# Substitution analysis of a minibinder against methylglyoxal synthase

The target was methylglyoxal synthase from the FCB group of bacteria: MNRVIRKIGLVAHDGMKQDLIEWAVWNSERLMGHKFFCTGTTGKLVQEALKRKHPDVDWDITILKSGPLGGDQQMGSRIVEGEVDYCFFFTDSMTLQPHDTDIKALTRLAGVENIVFCCNRSTADHVISSPLFLDPEYKAIKKDYSFYTERLKDQDLVSKAVERNRAKRNKKRSGPRND

The starting design was a minibinder of 69 residues: SLYHLISEDMTMFLMMLRAILRSQFGVEEEDIDDLVDNTIYEMLRRGYNADSSITIDEFWDIFLAVLRQ

In silico complex, binder last:
């Protein structure tokens, strides 16, 4: 039987963290052997719970920043790179969220990249149970957006901007020297 | 967080920018964060806000301007 490695994003608003953890533990055998990108405290909690249930399993989990600190931005960039093709984002629709713009942008980006994107536990249950989840022949169709990158032809411009920012960072951390 | 000050269009394009900087230019995460912050500040300076829309062409022109500073 051919095995497939899925690249899975896990995110939850504070009020939904427990639901996501319970869902992951319940489905742990189907999640086993895949690569994970998780935001902040959700990632630490999920990792802790999965290791408790399966202490002999080596879980491949990368911890991103928390959502408020830019974790959703990091998740979006991983989706664009093709490093996340399943995203389970358990949203709390009953609580006002200070970064709703991030969720909306991520949802649109998931549509652009045509990844599997779930916003609630019932949908996540259907996705994880699908024969497509472990089917190595299932491939999402990707659109080519390379025409956006043609505008960044000069790598010297990028490198120079990076060096300017590094210089500013070093001055703030160290202060001017009398050397 | 600065992301509450900008629209979802801008936020989505910033996610795409991050991916390009990392995958095509090999830029490290801390440096990507700086370039993204610079781009947000430039959008805000030009009068963009959470209620504004932006085209991909306008976004890239802003980013190119950031690079040339």
């Amino acid at each position: 039987m051919n095995r497939v490695i899925r690249k899975i994003g896990l995110v939850a608003h504070d009020g939904m963290k427990q639901d996501l953890i319970e869902w992951a533990v319940w489905n742990s055998e189907r999640l086993m052997g895949h690569k994970f990108f998780c935001t902040g405290t959700t990632g630490k909690l999920v990792q802790e719970a999965l290791k408790r249930k399966h202490p002999d399993v080596d879980w491949d989990i990368t911890i991103l920043k928390s959502g408020p600190l830019g974790g959703d931005q990091q998740m979006g960039s991983r989706i664009v790179e093709g490093e996340v093709d399943y995203c389970f984002f358990f949203t709390d629709s009953m609580t006002l969220q200070p970064h709703d713009t991030d969720i909306k942008a991520l949802t649109r980006l998931a549509g652009v990249e045509n990844i599997v994107f779930c916003c609630n536990r019932s949908t996540a249950d259907h996705v994880i149970s699908s024969p497509l989840f472990l089917d190595p022949e299932y491939k999402a169709i990707k659109k080519d957006y390379s025409f956006y990158t043609e505008r960044l032809k000069d790598q010297d411009l990028v490198s120079k901007a990076v060096e300017r920012n590094r210089a500013k960072r070093n001055k703030k951390r160290s202060g001017p020297r009398n050397d | 967080s600065l992301y509450h000050l900008i629209s979802e269009d801008m936020t989505m394009f910033l996610m795409m920018l991050r991916a390009i900087l990392r995958s095509q230019f090999g830029v490290e995460e801390e440096d990507i964060d700086d370039l993204v912050d610079n781009t947000i500040y430039e959008m805000l300076r030009r009068g963009y806000n959470a209620d504004s829309s932006i085209t991909i062409d306008e976004f890239w022109d802003i980013f190119l301007a950031v690079l040339r500073q």

The site was largely helical. Helix 1 of the binder lay across target residues Gln73 to Glu81 and Lys104 to Leu109. Helix 2 presented acidic side chains to the target's Lys65, Arg166 and Arg169, while helix 3 met its Tyr148, Arg151 and Leu152.

All structures and binding changes were computed, and none was measured. Each design introduced substitutions into the parent sequence, meaning the best binder up to that point.

## 1. p.Thr11Gly

With p.Thr11Gly, interaction with the target was predicted to be favoured. In helix 1, Thr11 had rested against target Ala105, whereas glycine formed a backbone hydrogen bond to target Gln73. The binder's Ser1 and Tyr3 also gained contacts with target Pro68 and Gly70, respectively. Removing the side chain may have let this end of the binder settle differently. The design became the parent sequence.

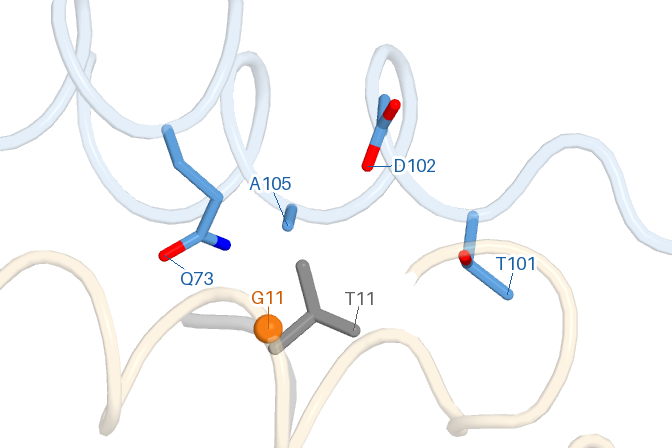
The p.Thr11Gly substitution (old side chain gray, new orange) with target Gln73, Thr101, Asp102 and Ala105 (blue). The close-ups each come from a single predicted structure, whose polar contacts are dashed; the text goes by what most predictions agree on, which may be fewer bonds.

## 2. p.Ser23Ala

With p.Ser23Ala included, the binder was expected to underperform the parent sequence. Both residues only grazed target Glu81 from helix 1, so the contacts did not explain the cost of losing the hydroxyl group. Ser23 was retained.

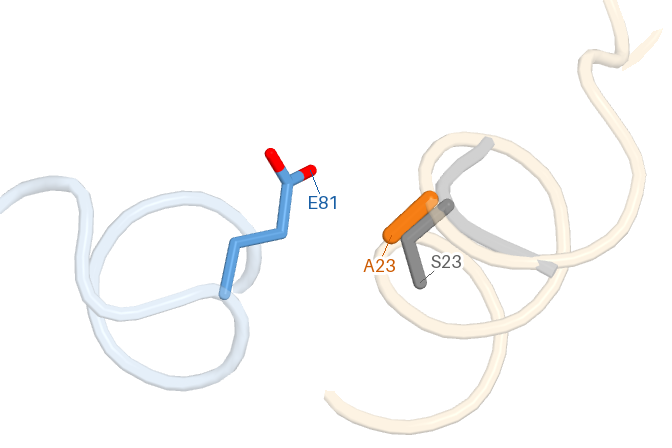
The p.Ser23Ala substitution beside target Glu81.

## 3. p.Tyr3His

The p.Tyr3His variant was predicted to bind less tightly than the parent sequence. From the N-terminal loop, Tyr3 had touched target Gly70 and Gln73 and made a backbone hydrogen bond to Thr101. Histidine kept only the Gln73 contact, suggesting that its smaller ring anchored the loop less well. Tyr3 was kept.

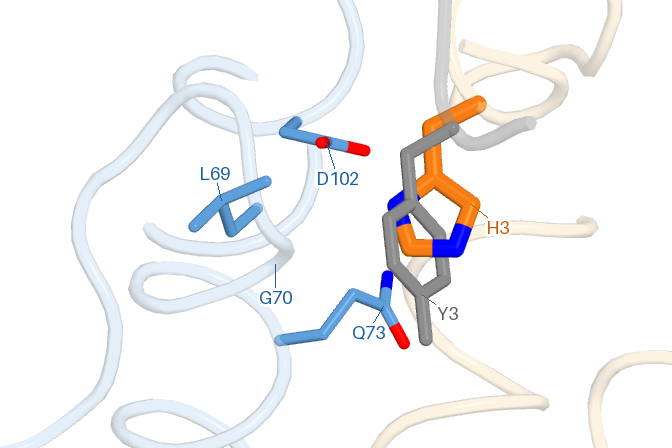
The p.Tyr3His substitution with target Leu69, Gly70, Gln73 and Asp102.

## 4. p.Arg22Asn and p.Trp60Phe

Under p.Arg22Asn and p.Trp60Phe together, the modelled interaction was strongly disfavoured. Arg22 in helix 1 had formed a salt bridge with target Glu81 and a hydrogen bond to Ser77, and the shorter, neutral asparagine made neither. In helix 3, Phe60 preserved the tryptophan's contacts with target Arg151 and Leu152 and added Tyr148. Losing arginine was a plausible cause, although neither substitution was tested alone. Both were discarded.

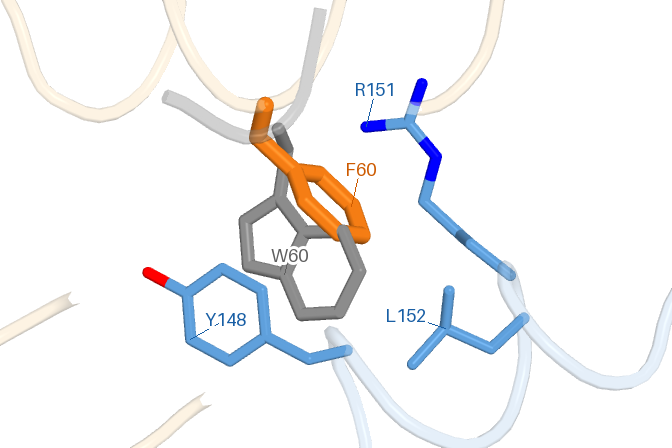
The p.Trp60Phe substitution with target Tyr148, Arg151 and Leu152.

## 5. p.Leu14Phe and p.Asp31Glu

Carrying p.Leu14Phe and p.Asp31Glu, the binder was expected to fall far short of the parent sequence. Position 14 in helix 1 still only brushed target Gln73. In helix 2, Glu31 reproduced the aspartate's contact with target Val162 and its salt bridges to Arg166 and Arg169. These local contacts left the large decline unexplained, and the pair was dropped.

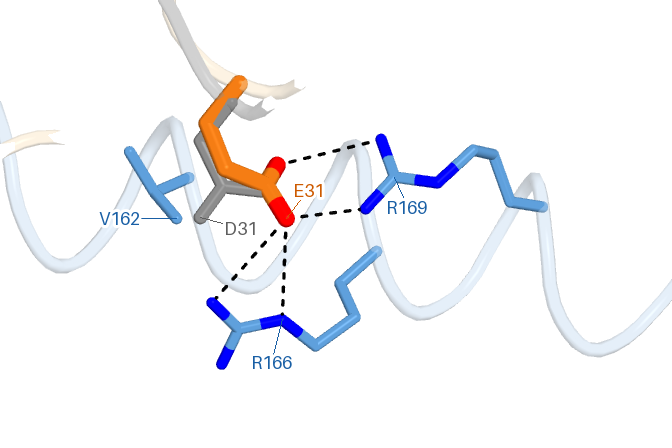
The p.Asp31Glu substitution with target Val162, Arg166 and Arg169.

## 6. p.Leu14Ile and p.Arg22Ala

The variant combining p.Leu14Ile and p.Arg22Ala was predicted to bind far less tightly than the parent sequence. Neither new residue engaged the target consistently, and the bonds from Arg22 to target Ser77 and Glu81 disappeared. This again suggested a role for the arginine, though the change at position 14 could have contributed. Neither was adopted.

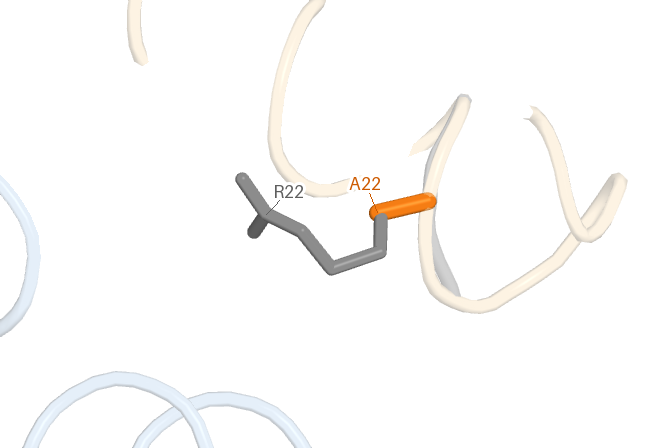
The p.Arg22Ala substitution, with the old binder superimposed on the new pose and no target residue near enough to draw.

## 7. p.Ala50Pro

With p.Ala50Pro, the computed interaction was disfavoured. Ala50, in a binder loop, had lightly touched target His99 and Thr101, whereas proline made no lasting contact. The salt bridge from binder Asp57 to target Arg151 also disappeared, perhaps because proline constrained the loop leading into helix 3. Alanine was retained.

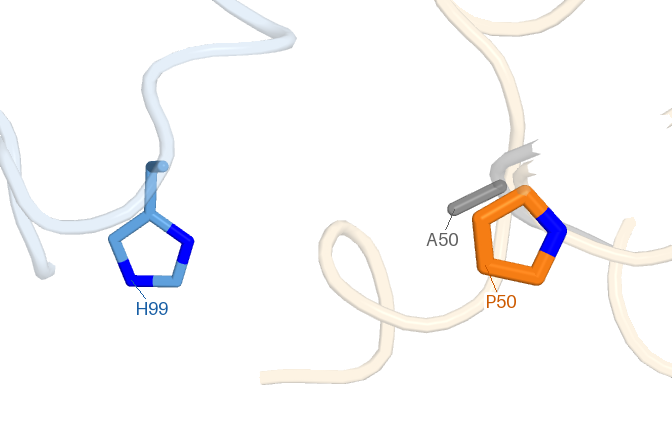
The p.Ala50Pro substitution near target His99.

## 8. p.Arg18Leu

With p.Arg18Leu present, the binder was predicted to underperform the parent sequence by a wide margin. Arg18 in helix 1 had lain against target Gln73 and Ser77, and leucine maintained neither contact. A shorter, nonpolar side chain probably suited this polar surface poorly. The substitution was rejected.

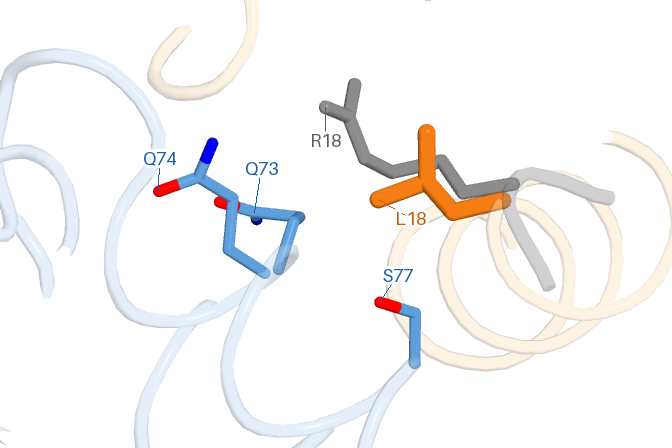
The p.Arg18Leu substitution with target Gln73, Gln74 and Ser77.

## 9. p.Ala19Glu

The p.Ala19Glu variant was expected to bind much less tightly than the parent sequence. Ala19 in helix 1 had fitted against target Ser77, Val80 and Glu81, of which glutamate retained only Val80. Its bulk, and a negative charge near Glu81, probably disturbed this close approach. It was not carried forward.

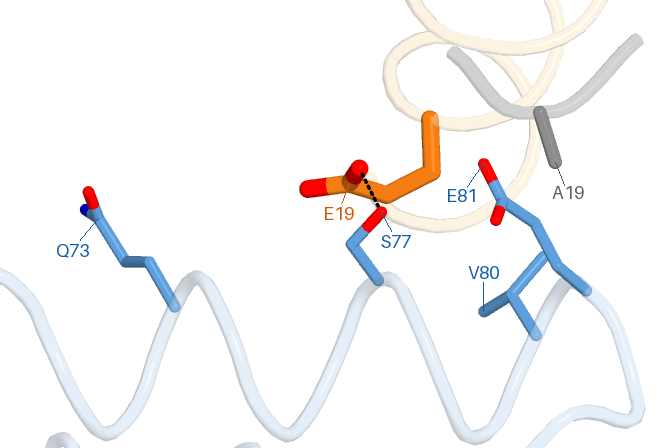
The p.Ala19Glu substitution with target Gln73, Ser77, Val80 and Glu81.

## 10. p.Glu8Arg

Under p.Glu8Arg, interaction was predicted to be disfavoured. Both residues contacted target Lys104, Ala105 and Arg108 from helix 1, but the salt bridge to Arg108 gave way to neighbouring positive charges. With the other contacts unchanged, electrostatics was the likely explanation. Glu8 was kept.

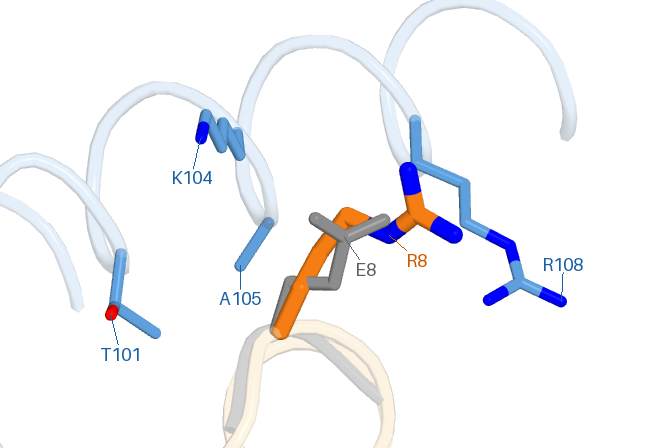
The p.Glu8Arg substitution with target Thr101, Lys104, Ala105 and Arg108.

## 11. p.Gly11Ile and p.Ala19Gly

With p.Gly11Ile and p.Ala19Gly included, the binder was expected to outbind the parent sequence. Ile11 exchanged the glycine's backbone hydrogen bond to target Gln73 for packing against Thr101 and Ala105. Gly19 replaced the alanine's packing with a backbone hydrogen bond to target Ser77. Nearby, binder Met16 and Ser23 gained contacts with target Val80 and Glu81, respectively, while binder Arg22 lost its hydrogen bond to Ser77.

Glycine may have let helix 1 approach more closely as isoleucine filled space two turns away, but their contributions could not be separated. This design became the parent sequence.

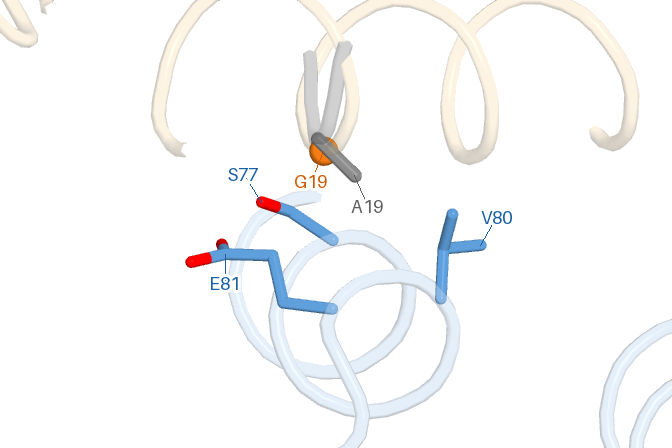
The p.Ala19Gly substitution with target Ser77, Val80 and Glu81.

## 12. p.Leu35Val

The p.Leu35Val variant was predicted to bind less tightly than the new parent sequence. Leu35 in helix 2 had skimmed target Ala161, Val162 and Asn165, while valine reached only Asn165. Salt bridges from binder Asp33 to target Lys65 and from binder Asp57 to target Arg151 were lost, possibly because the shorter, β-branched residue shifted the helices. Leu35 was retained.

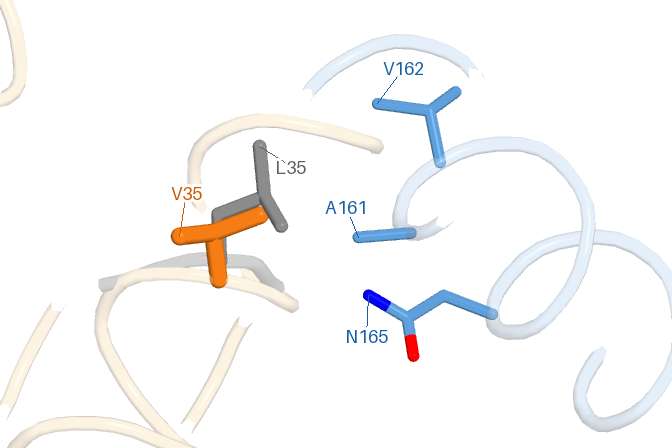
The p.Leu35Val substitution with target Ala161, Val162 and Asn165.

## 13. p.Arg18Leu

When p.Arg18Leu was introduced into the current parent sequence, the modelled interaction was strongly disfavoured. Here leucine stayed against target Gln73 and Ser77 but could not supply the hydrogen bond that Arg18 now made to Gln73. Binder Glu29 also lost its hydrogen bond to target Gln74. Nonpolar contact alone thus seemed insufficient on this surface, and arginine was kept.

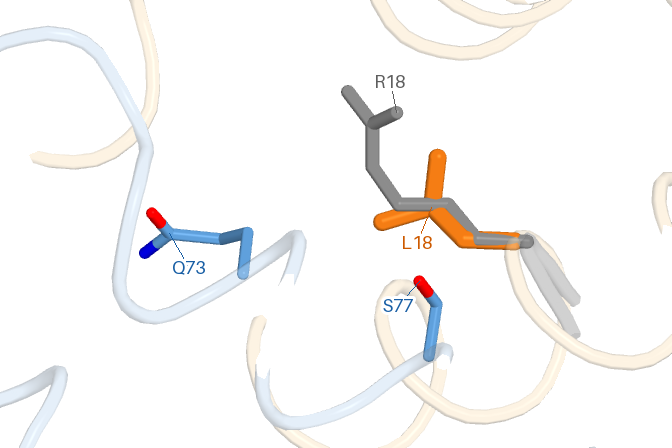
The p.Arg18Leu substitution with target Gln73 and Ser77.

## 14. p.Gln24Arg

Carrying p.Gln24Arg, the binder was expected to track the parent sequence closely. Gln24 in helix 1 had made marginal contact with target Thr149 and Gln155, whereas arginine hydrogen-bonded to the backbone and side chain of Thr149. The cost of ordering and desolvating arginine may have offset these bonds. The parent sequence was unchanged.

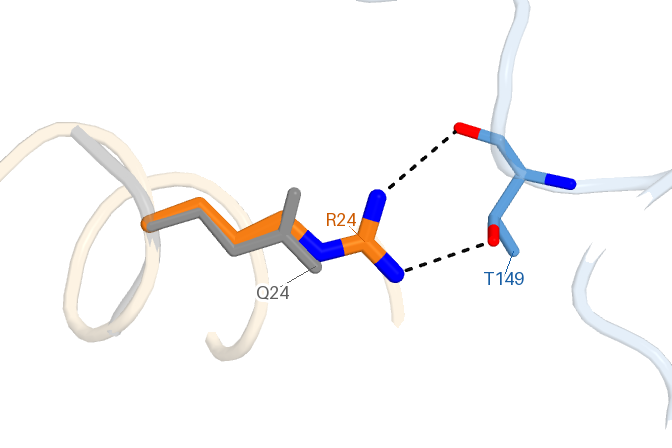
The p.Gln24Arg substitution beside target Thr149.

## 15. p.Tyr41Arg and p.Met43Leu

The variant with p.Tyr41Arg and p.Met43Leu was predicted to bind about as well as the parent sequence. Consistent with this, neither helix 2 position had a persistent target contact before or after. The substitutions were not adopted.

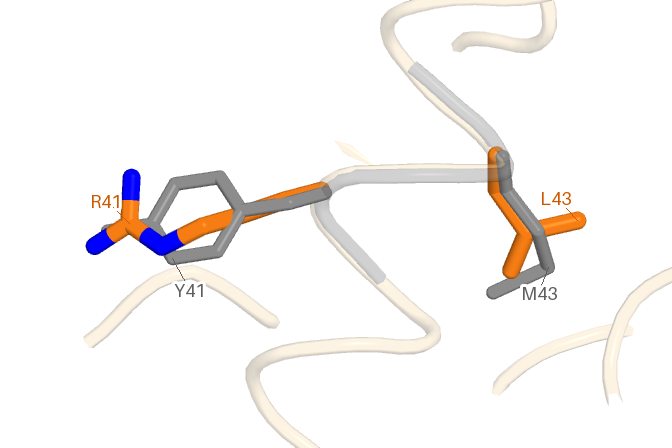
The p.Tyr41Arg and p.Met43Leu substitutions, with no target residue close enough to draw.

## The resulting interface

Design 11 was the best overall, with a confidently modelled interface and far better predicted binding than the starting design, from which it differed by p.Thr11Ile and p.Ala19Gly.

Its sequence was: SLYHLISEDMIMFLMMLRGILRSQFGVEEEDIDDLVDNTIYEMLRRGYNADSSITIDEFWDIFLAVLRQ

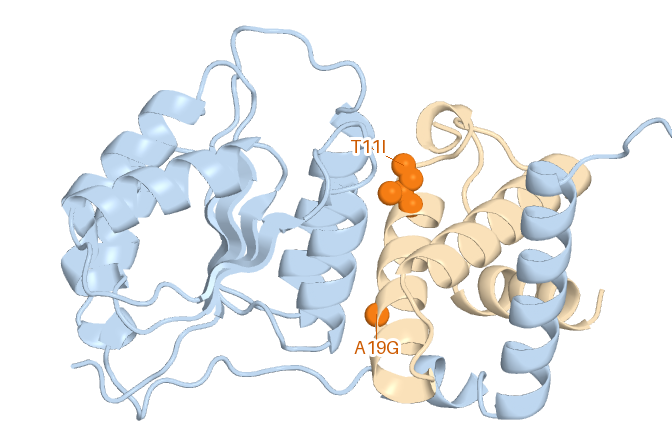
The final complex, with the target pale blue, the binder pale orange and the changes p.Thr11Ile and p.Ala19Gly as orange spheres.

In the model, binder Met12, Met15 and Met16 covered the nonpolar patch around target Ala105 and Leu109, and binder Phe25, Trp60 and Phe63 gathered around target Leu152. The binder's acidic Glu30, Asp31 and Asp34 paired with target Arg169. None of these binder positions was varied alone.

Along helix 1, the predictions favoured an acidic residue at position 8 opposite target Arg108, arginine at 18 against target Gln73 and Ser77, and a very small residue at 19, best as glycine accompanied by isoleucine at 11. Arginine at 22, facing target Glu81, was supported only by paired substitutions. The predictions also favoured retaining the binder's Tyr3, Ser23 and Leu35, and avoiding positive charge at 8, leucine at 18, glutamate at 19 and proline at 50.